The target was L-rhamnose 1-epimerase from Bacillota.

Target sequence: MSRKVFGQIGRLKKEKVEEYRKLHMDDVYTPHWEGVLRMIHDCNIRNYRIFMKEDLVFGYFEYVGDDYEADMAKMDADAVTRQWWKLTRPCFTEYSAASKEAFYEDMDQIFNYAG

Starting nanobody, numbered sequentially like the target: QVQLQESGGGLVQTGGSLRLSCKASGRTFSAYSMAWSRQAPGKQREFVASIDKDDLDTYYSGSVKGRFTVSRDNAKETVYLQMNDLKPEDSAVYYCAAFILVAGGPPTEELKYWGRGTQVTVSS

This is the structural model for those sequences.
């Protein structure tokens, strides 16, 4: 079982910064959205952290499963997860003028210390 | 799991229009969200447009919003990019991509599948 590590960066619309904050600090922990957190766990994502400064967000997570594509396809097909994404995804704008992605972009890992 | 073939590129004058097509092979087309990206010589590949697999929500880069329209036809397993009011800065190789979303964000590179690209050249 290999552990994969992901770092991602994104930019929020300035008028959506506080909405995005509330979604992740408060709303996602309510019973209505518990299926979102369950799906993250069931798809073998661990130690998921999102950091925010001004209109920038940085996401970190680890994958500890055996079939990354299959697990992510399960998440992408989950009805509750997709309803959650309808709230979070519209908060994003281009990270830069030449952005590679519409939402988060992958970041290079430039240092790894396991101990 | 999916192979992608772009077509419809070519030479067009400023202010003109082109329609790109991307045909997917495989029974899993409907399981993927689809995107268009482009790369000009000496520049990084940049996002152009995407369309979600189920809800058909669309997203556009600021540079093309209002001029380009992405659409998909699941029966034909094809995604389209209608490009209107073309400008010389739109000249690039246009790539089609299929992807799976991850944790509410964009796919990691491991979950993106790319076509070979089609050249679009806009003359002044």
């Amino acid at each position: 079982m290999s552990r994969k590590v992901f770092g991602q960066i994104g930019r929020l619309k300035k008028e959506k910064v506080e909405e995005y904050r509330k979604l992740h600090m408060d709303d996602v922990y309510t019973p209505h959205w518990e299926g979102v957190l369950r799906m993250i766990h069931d798809c073998n994502i661990r130690n998921y952290r999102i950091f925010m400064k001004e209109d920038l967000v940085f996401g970190y997570f680890e994958y500890v499963g055996d079939d990354y594509e299959a697990d992510m396809a399960k998440m992408d097909a989950d009805a509750v997860t997709r309803q959650w994404w309808k709230l979070t995804r519209p908060c994003f704008t281009e990270y830069s003028a030449a952005s590679k992605e519409a939402f988060y972009e992958d970041m290079d890992q430039i240092f790894n210390y396991a101990g | 799991q999916v192979q992608l073939q772009e077509s419809g590129g070519g030479l067009v004058q400023t202010g003109g229009s082109l329609r790109l097509s991307c045909k997917a092979s495989g029974r899993t087309f409907s399981a993927y969200s689809m995107a268009w990206s482009r790369q000009a010589p000496g520049k990084q590949r940049e996002f152009v447009a995407s369309i979600d697999k189920d809800d058909l929500d669309t997203y556009y880069s600021g540079s093309v919003k209002g001029r380009f329209t992405v659409s998909r036809d699941n029966a034909k397993e094809t995604v389209y990019l209608q490009m209107n009011d073309l400008k010389p800065e739109d000249s690039a190789v246009y790539y089609c991509a299929a992807f799976i979303l991850v944790a509410g964000g964009p796919p990691t590179e491991e979950l993106k599948y790319w076509g070979r690209g089609t050249q679009v050249t806009v003359s002044s």

All structures and binding changes described here were computed by modelling the interface, not measured.

The first variant swapped the nanobody's aspartate 52 to asparagine and leucine 101 to isoleucine. Asp52 had formed salt bridges with target Arg82 and Arg89, while Leu101 lay against target Trp85 and Arg89. Predicted affinity decreased sharply, and the starting design remained the template for further swaps. No reliable pose emerged, and either the lost charge or the altered branching could have been responsible.

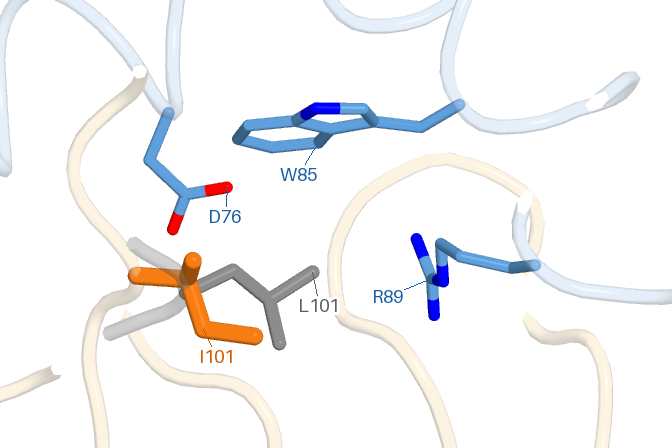
Leucine 101 (gray) to isoleucine (orange), overlaid on the template's pose, with target Asp76, Trp85 and Arg89 (blue). Dashes in these pictures mark polar contacts in a single prediction; only those that persist from model to model count as bonds in the text.

Aspartate 55 to arginine came with isoleucine 100 to threonine. Asp55 had paired with target Lys86, and Ile100 rested on the target helix spanning Glu69 to Asp76. A large decrease in predicted affinity followed. The variant could not be placed confidently; charge repulsion and lost hydrophobic surface were both plausible causes.

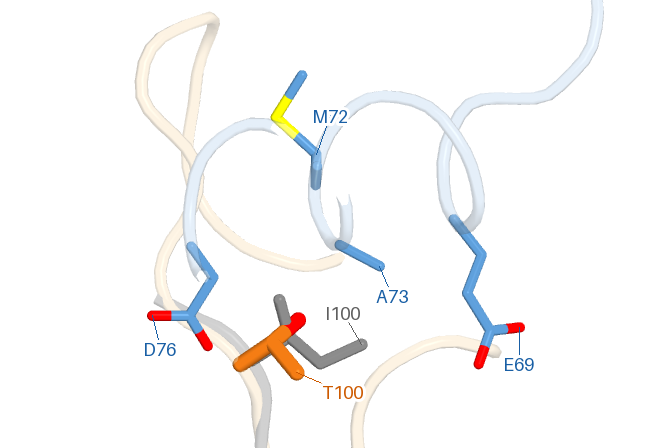
Isoleucine 100 to threonine, overlaid on the template's pose, with target Glu69, Met72, Ala73 and Asp76.

Glycine 105 to proline changed a CDR3 residue that only grazed target Tyr104. Predicted affinity decreased greatly. There was no dependable pose, but proline may have prevented a backbone shape that flexible glycine allowed.

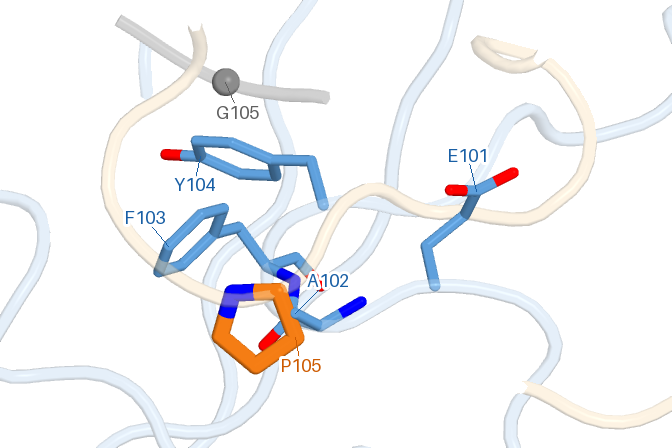
Glycine 105 to proline, overlaid on the template's pose, with target Glu101 through Tyr104.

Threonine 108 to serine removed a methyl group from a side chain touching target Phe6, Tyr68 and Asp106. Predicted affinity was essentially unchanged, and the swap was not kept. Those contacts loosened, perhaps offset by binder Ala103 reaching target Phe61.

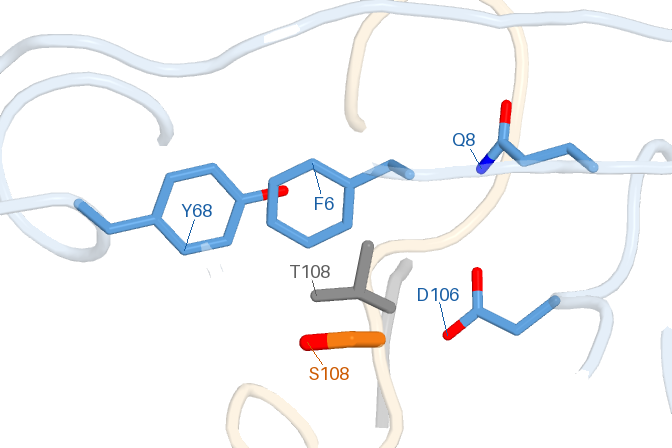
Threonine 108 to serine, with target Phe6, Tyr68 and Asp106.

Aspartate 55 to tyrosine replaced the CDR2 partner of target Lys86. This decreased predicted affinity steeply. No reliable pose was found, but a bulky neutral ring cannot form a salt bridge, suggesting that the position needed its acid.

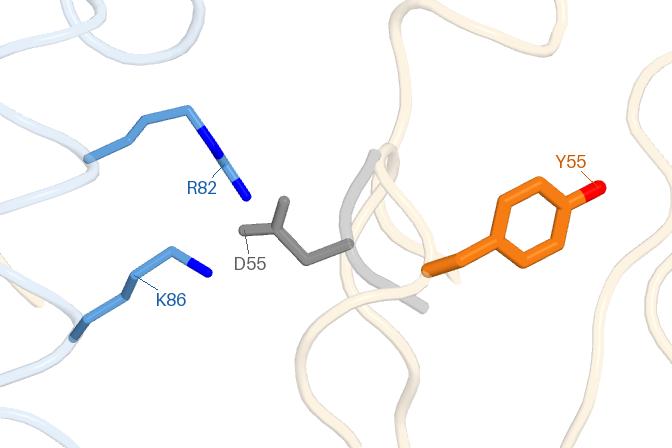
Aspartate 55 to tyrosine, with target Arg82 and Lys86.

Proline 106 to phenylalanine was combined with proline 107 to serine. Pro106 had touched target Glu101, Phe103 and Tyr104 and made a backbone hydrogen bond to Gln8; Pro107 only brushed target Asp106. Predicted affinity increased, and this variant became the template. Phe106 met target Phe92, Phe103 and Tyr104, while Ser107 took over the backbone bond to Gln8. Removing two rigid prolines may have let the loop settle, though neither swap was tested alone.

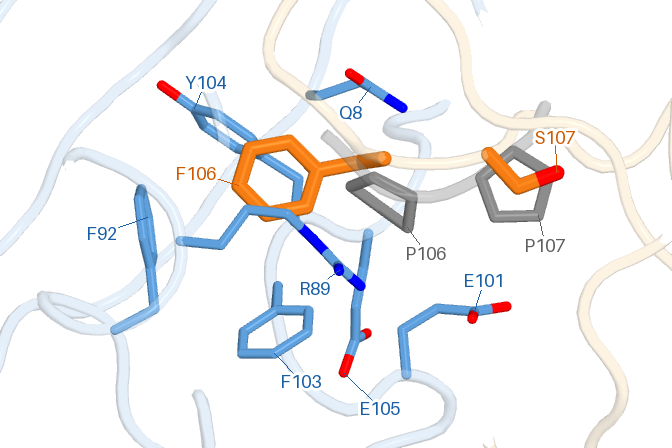
Proline 106 to phenylalanine and proline 107 to serine, with target Gln8, Phe92, Phe103 and Tyr104.

Next came aspartate 54 to asparagine with glycine 104 to tyrosine. Asp54 had paired with target Arg82, and the Gly104 backbone hydrogen-bonded to target Tyr48. The pair decreased predicted affinity. The new ring lay against target Tyr48, Ile50 and Phe61, among others, but Asn54 scarcely reached Arg82. The lost salt bridge may have outweighed any benefit from packing.

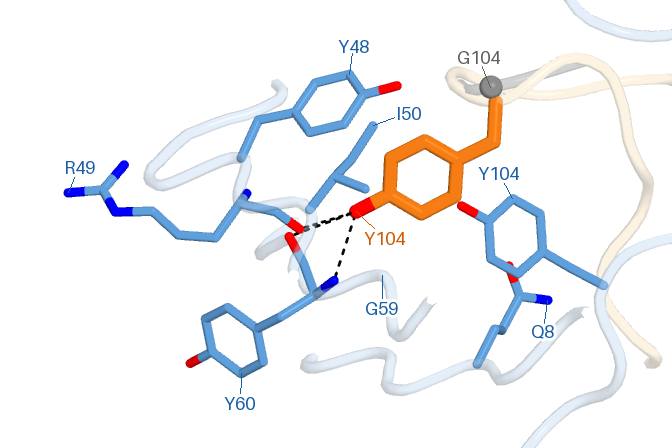
Glycine 104 to tyrosine, with target Tyr48, Ile50, Gly59 and Tyr60.

Valine 102 to threonine introduced a hydroxyl where the binder touched target Met72. Predicted affinity increased, so the swap joined the template. Thr102 kept that contact, while binder Phe106 reached target Arg89 and binder Glu110 reached target Phe6. A subtle loop shift was possible, but the local contacts did not explain the gain.

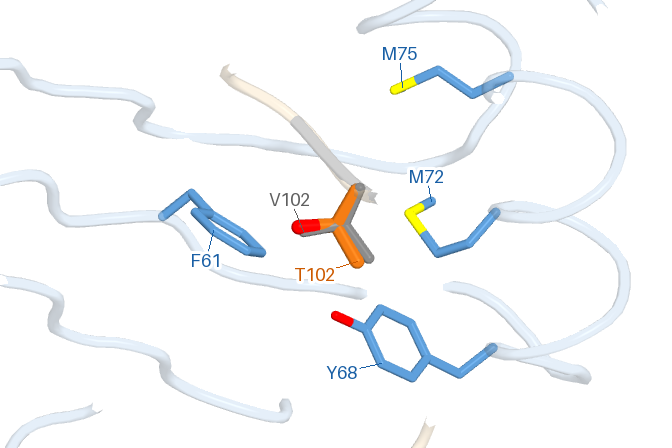
Valine 102 to threonine, with target Phe61, Tyr68, Met72 and Met75.

Threonine 108 to serine was tried on this template, where Thr108 touched target Phe6 and hydrogen-bonded to Tyr68. Predicted affinity held steady, and threonine stayed. Ser108 bonded to target Asp106 instead, apparently an even trade.

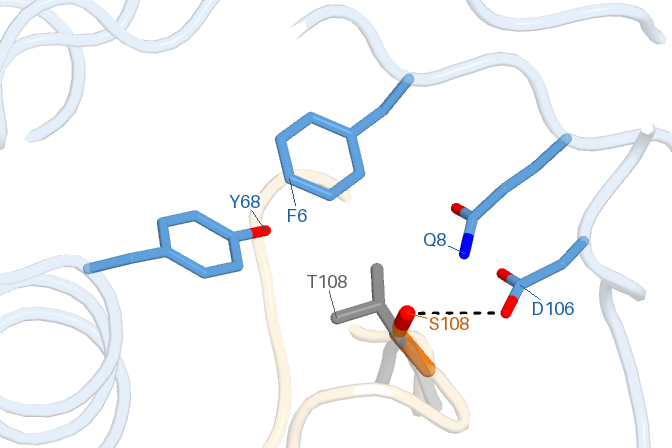
Threonine 108 to serine, with target Phe6, Gln8, Tyr68 and Asp106.

Phenylalanine 106 to leucine removed the ring lying among target Arg89, Phe92, Phe103 and Tyr104. The result was a decrease in predicted affinity. Leu106 retained only Tyr104, and binder Thr108 lost its bond to target Tyr68. Leucine seemingly gave up packing without offering a polar interaction in return.

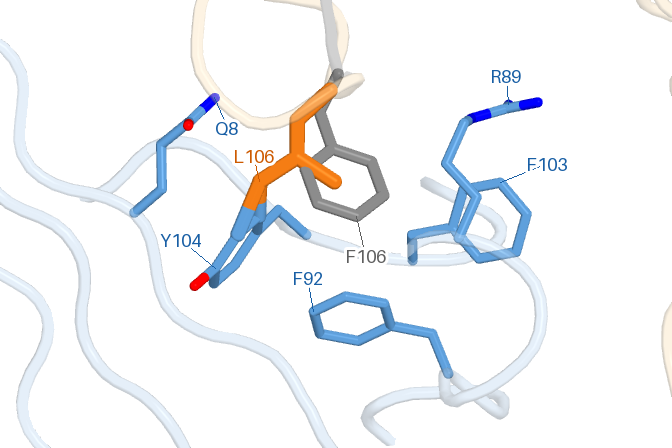
Phenylalanine 106 to leucine, with target Arg89, Phe92, Phe103 and Tyr104.

Aspartate 54 to glutamate lengthened the acid paired with target Arg82. Predicted affinity hardly moved, leaving the template as it was. Glu54 preserved the salt bridge, suggesting that charge mattered more than length.

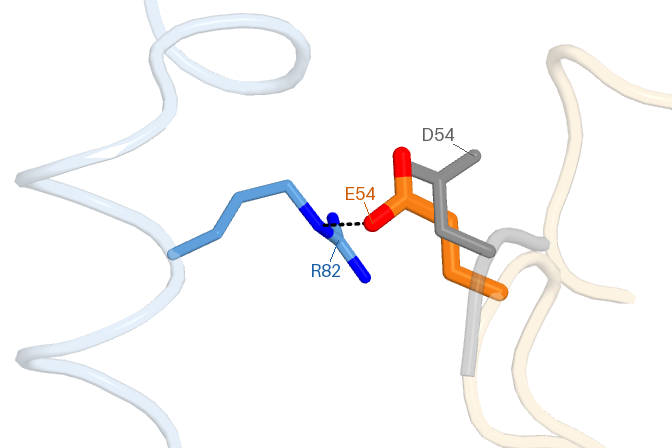
Aspartate 54 to glutamate, with target Arg82.

Serine 107 to arginine altered a residue whose backbone bonded to target Gln8. Predicted affinity decreased. Arg107 kept that bond and paired with target Glu101, but came near the positive target Arg89. Binder Phe47 also lost its backbone bond to target Ser99, and binder Asp55 its bridge to target Lys86. Repulsion and these losses probably cost more than the new pair supplied.

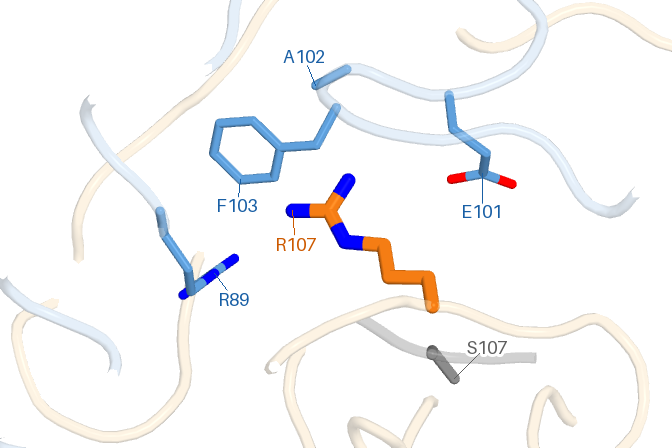
Serine 107 to arginine, with target Arg89, Glu101 and Phe103.

Aspartate 55 to glutamate accompanied phenylalanine 106 to tryptophan. Asp55 had paired with target Lys86, and Phe106 touched target Arg89, Phe92, Phe103 and Tyr104. Predicted affinity stayed level, and neither swap was kept. Both new residues preserved those contacts, with Trp106 adding target Ala102, so the chemistry appeared largely equivalent.

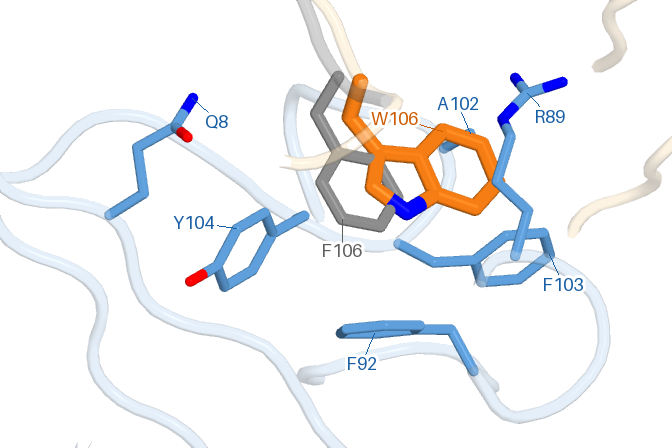
Phenylalanine 106 to tryptophan, with target Phe92, Ala102, Phe103 and Tyr104.

Phenylalanine 106 to serine put a small polar residue where the ring had met that same largely aromatic patch. Predicted affinity increased, making this the new template. Ser106 touched target Tyr104 and hydrogen-bonded to its backbone, while binder Phe47 gained contact with target Lys100. That hydrogen bond, impossible for a leucine side chain, may have more than repaid the lost packing.

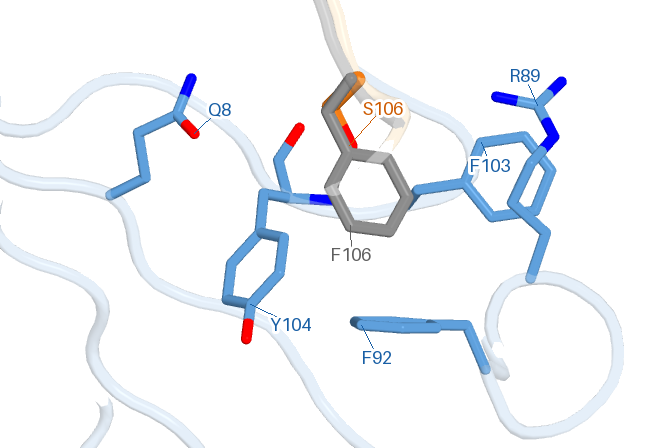
Phenylalanine 106 to serine, with target Phe92, Phe103 and Tyr104.

Tyrosine 32 to tryptophan was paired with leucine 101 to phenylalanine. Tyr32, in CDR1, only skimmed target Glu69; Leu101 touched target Asp76 and Trp85. With no appreciable change in predicted affinity, the template stood. Trp32 remained peripheral and Phe101 additionally reached target Arg89, but binder Asp52 switched its salt bridge from that arginine to target Arg82, possibly cancelling any benefit.

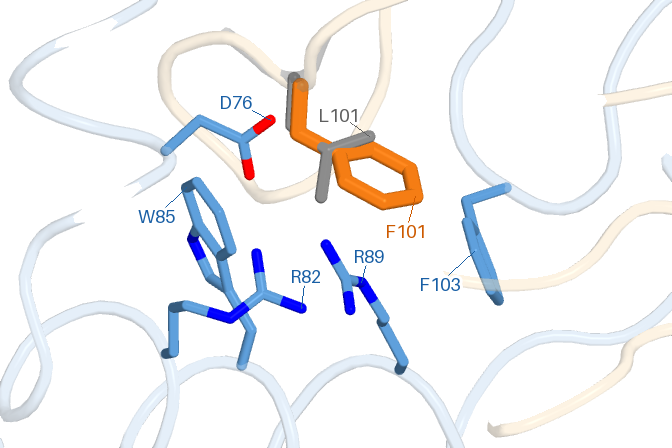
Leucine 101 to phenylalanine, with target Asp76, Arg82, Trp85 and Arg89.

Leucine 101 to phenylalanine was then made alone, at the same site against target Asp76 and Trp85. Predicted affinity was again about the same, and leucine stayed. The ring reached target Arg89, and binder Asp52 and Asp55 gained bridges to target Arg82. The contacts did not explain why these additions brought no gain.

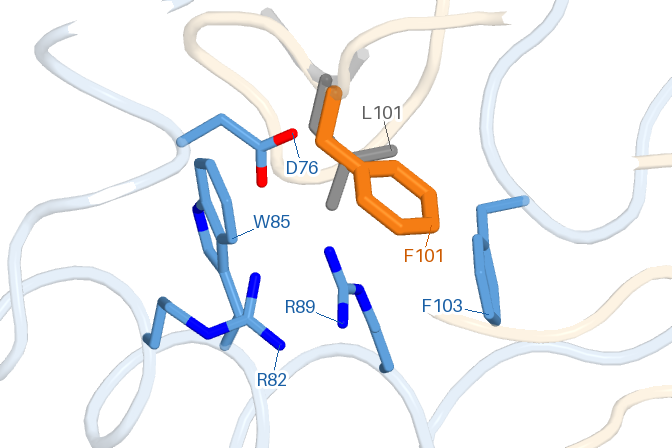
Leucine 101 to phenylalanine, with target Asp76, Trp85 and Arg89.

Tyrosine 32 to histidine came with serine 107 to lysine, changing a marginal contact with target Glu69 and the residue bonded to target Gln8. Predicted affinity decreased sharply. His32 made no stable contact, and Lys107 paired with target Glu101 but lost the Gln8 bond. The binder's framework also lost contacts with target Glu94, Ala98 and Lys100. As with arginine, a long positive side chain may have dislodged the framework, although histidine could have contributed.

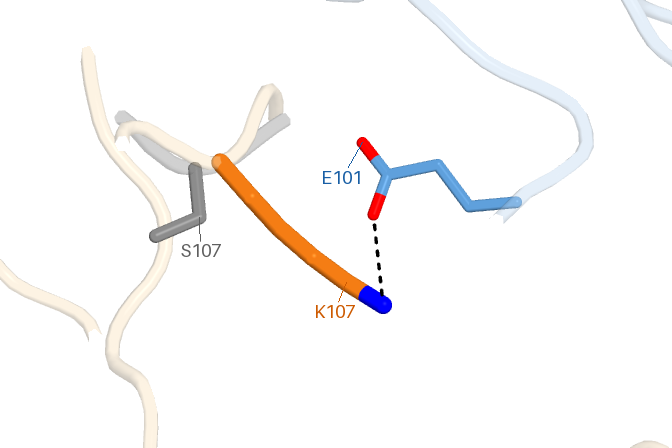
Serine 107 to lysine, with target Glu101.

Glycine 104 to arginine was combined with threonine 108 to aspartate. Gly104 had bonded to target Tyr48, and Thr108 rested against target Phe6. There was a large decrease in predicted affinity. No trustworthy pose emerged, but either charge may have been costly to bury beside these aromatic residues.

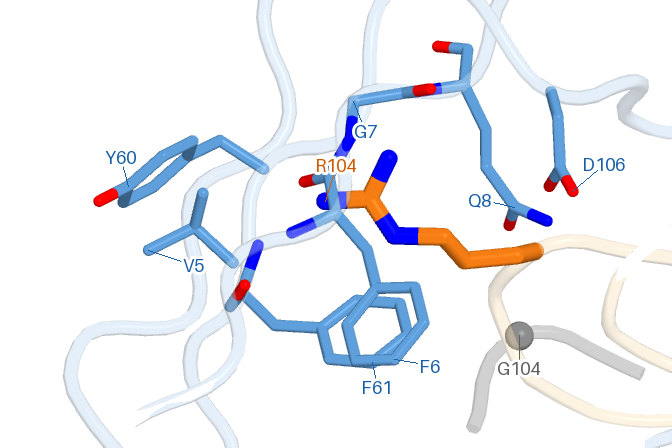
Glycine 104 to arginine, overlaid on the template's pose, with target Phe6, Gln8, Tyr60 and Phe61.

Glycine 104 to phenylalanine added a ring to the residue whose backbone bonded to target Tyr48. Predicted affinity was little changed, so glycine stayed. Phe104 lay against target Gln8, Tyr48, Tyr104 and Gly59 through Phe61. The site evidently had room for a neutral ring without rewarding it.

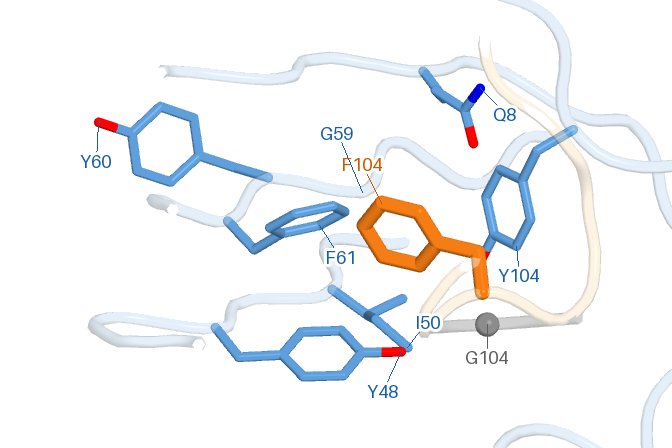
Glycine 104 to phenylalanine, with target Gln8, Tyr48, Tyr60 and Phe61.

The best design carried valine 102 to threonine, proline 106 to serine and proline 107 to serine, and its predicted affinity was far above that of the start. Its interface was modelled with moderate confidence.

Final sequence: QVQLQESGGGLVQTGGSLRLSCKASGRTFSAYSMAWSRQAPGKQREFVASIDKDDLDTYYSGSVKGRFTVSRDNAKETVYLQMNDLKPEDSAVYYCAAFILTAGGSSTEELKYWGRGTQVTVSS

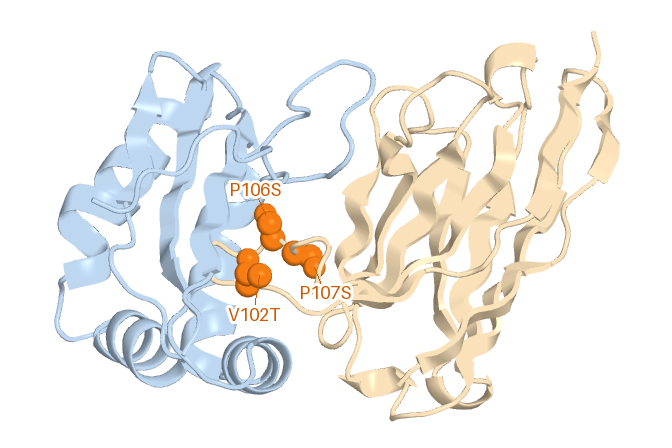
The final complex, with the target pale blue, the binder pale orange and side chains differing from the start as orange spheres.

The predictions favored a binder with acidic CDR2 residues at 52, 54 and 55, facing target Arg89, Arg82 and Lys86; glutamate also served at 54 and 55. In CDR3, hydrophobic Ile100, Leu101 and Leu111 covered the target's helices, while framework Phe47 held the target loop around Ser99. The preferred CDR3 had threonine at 102, glycine at 105 and serines at 106 and 107, the serines hydrogen-bonding to target Tyr104 and Gln8, with threonine or serine at 108.

The predictions disfavored variants that removed a CDR2 acid, placed proline at 105 or leucine at 106, put a long positive side chain at 107, or charged 104 and 108 together. Extra aromatic bulk at 101 or 104 brought no predicted gain. Overall, they favored matched charges and a loop of small hydrogen-bonding residues over a larger contact surface.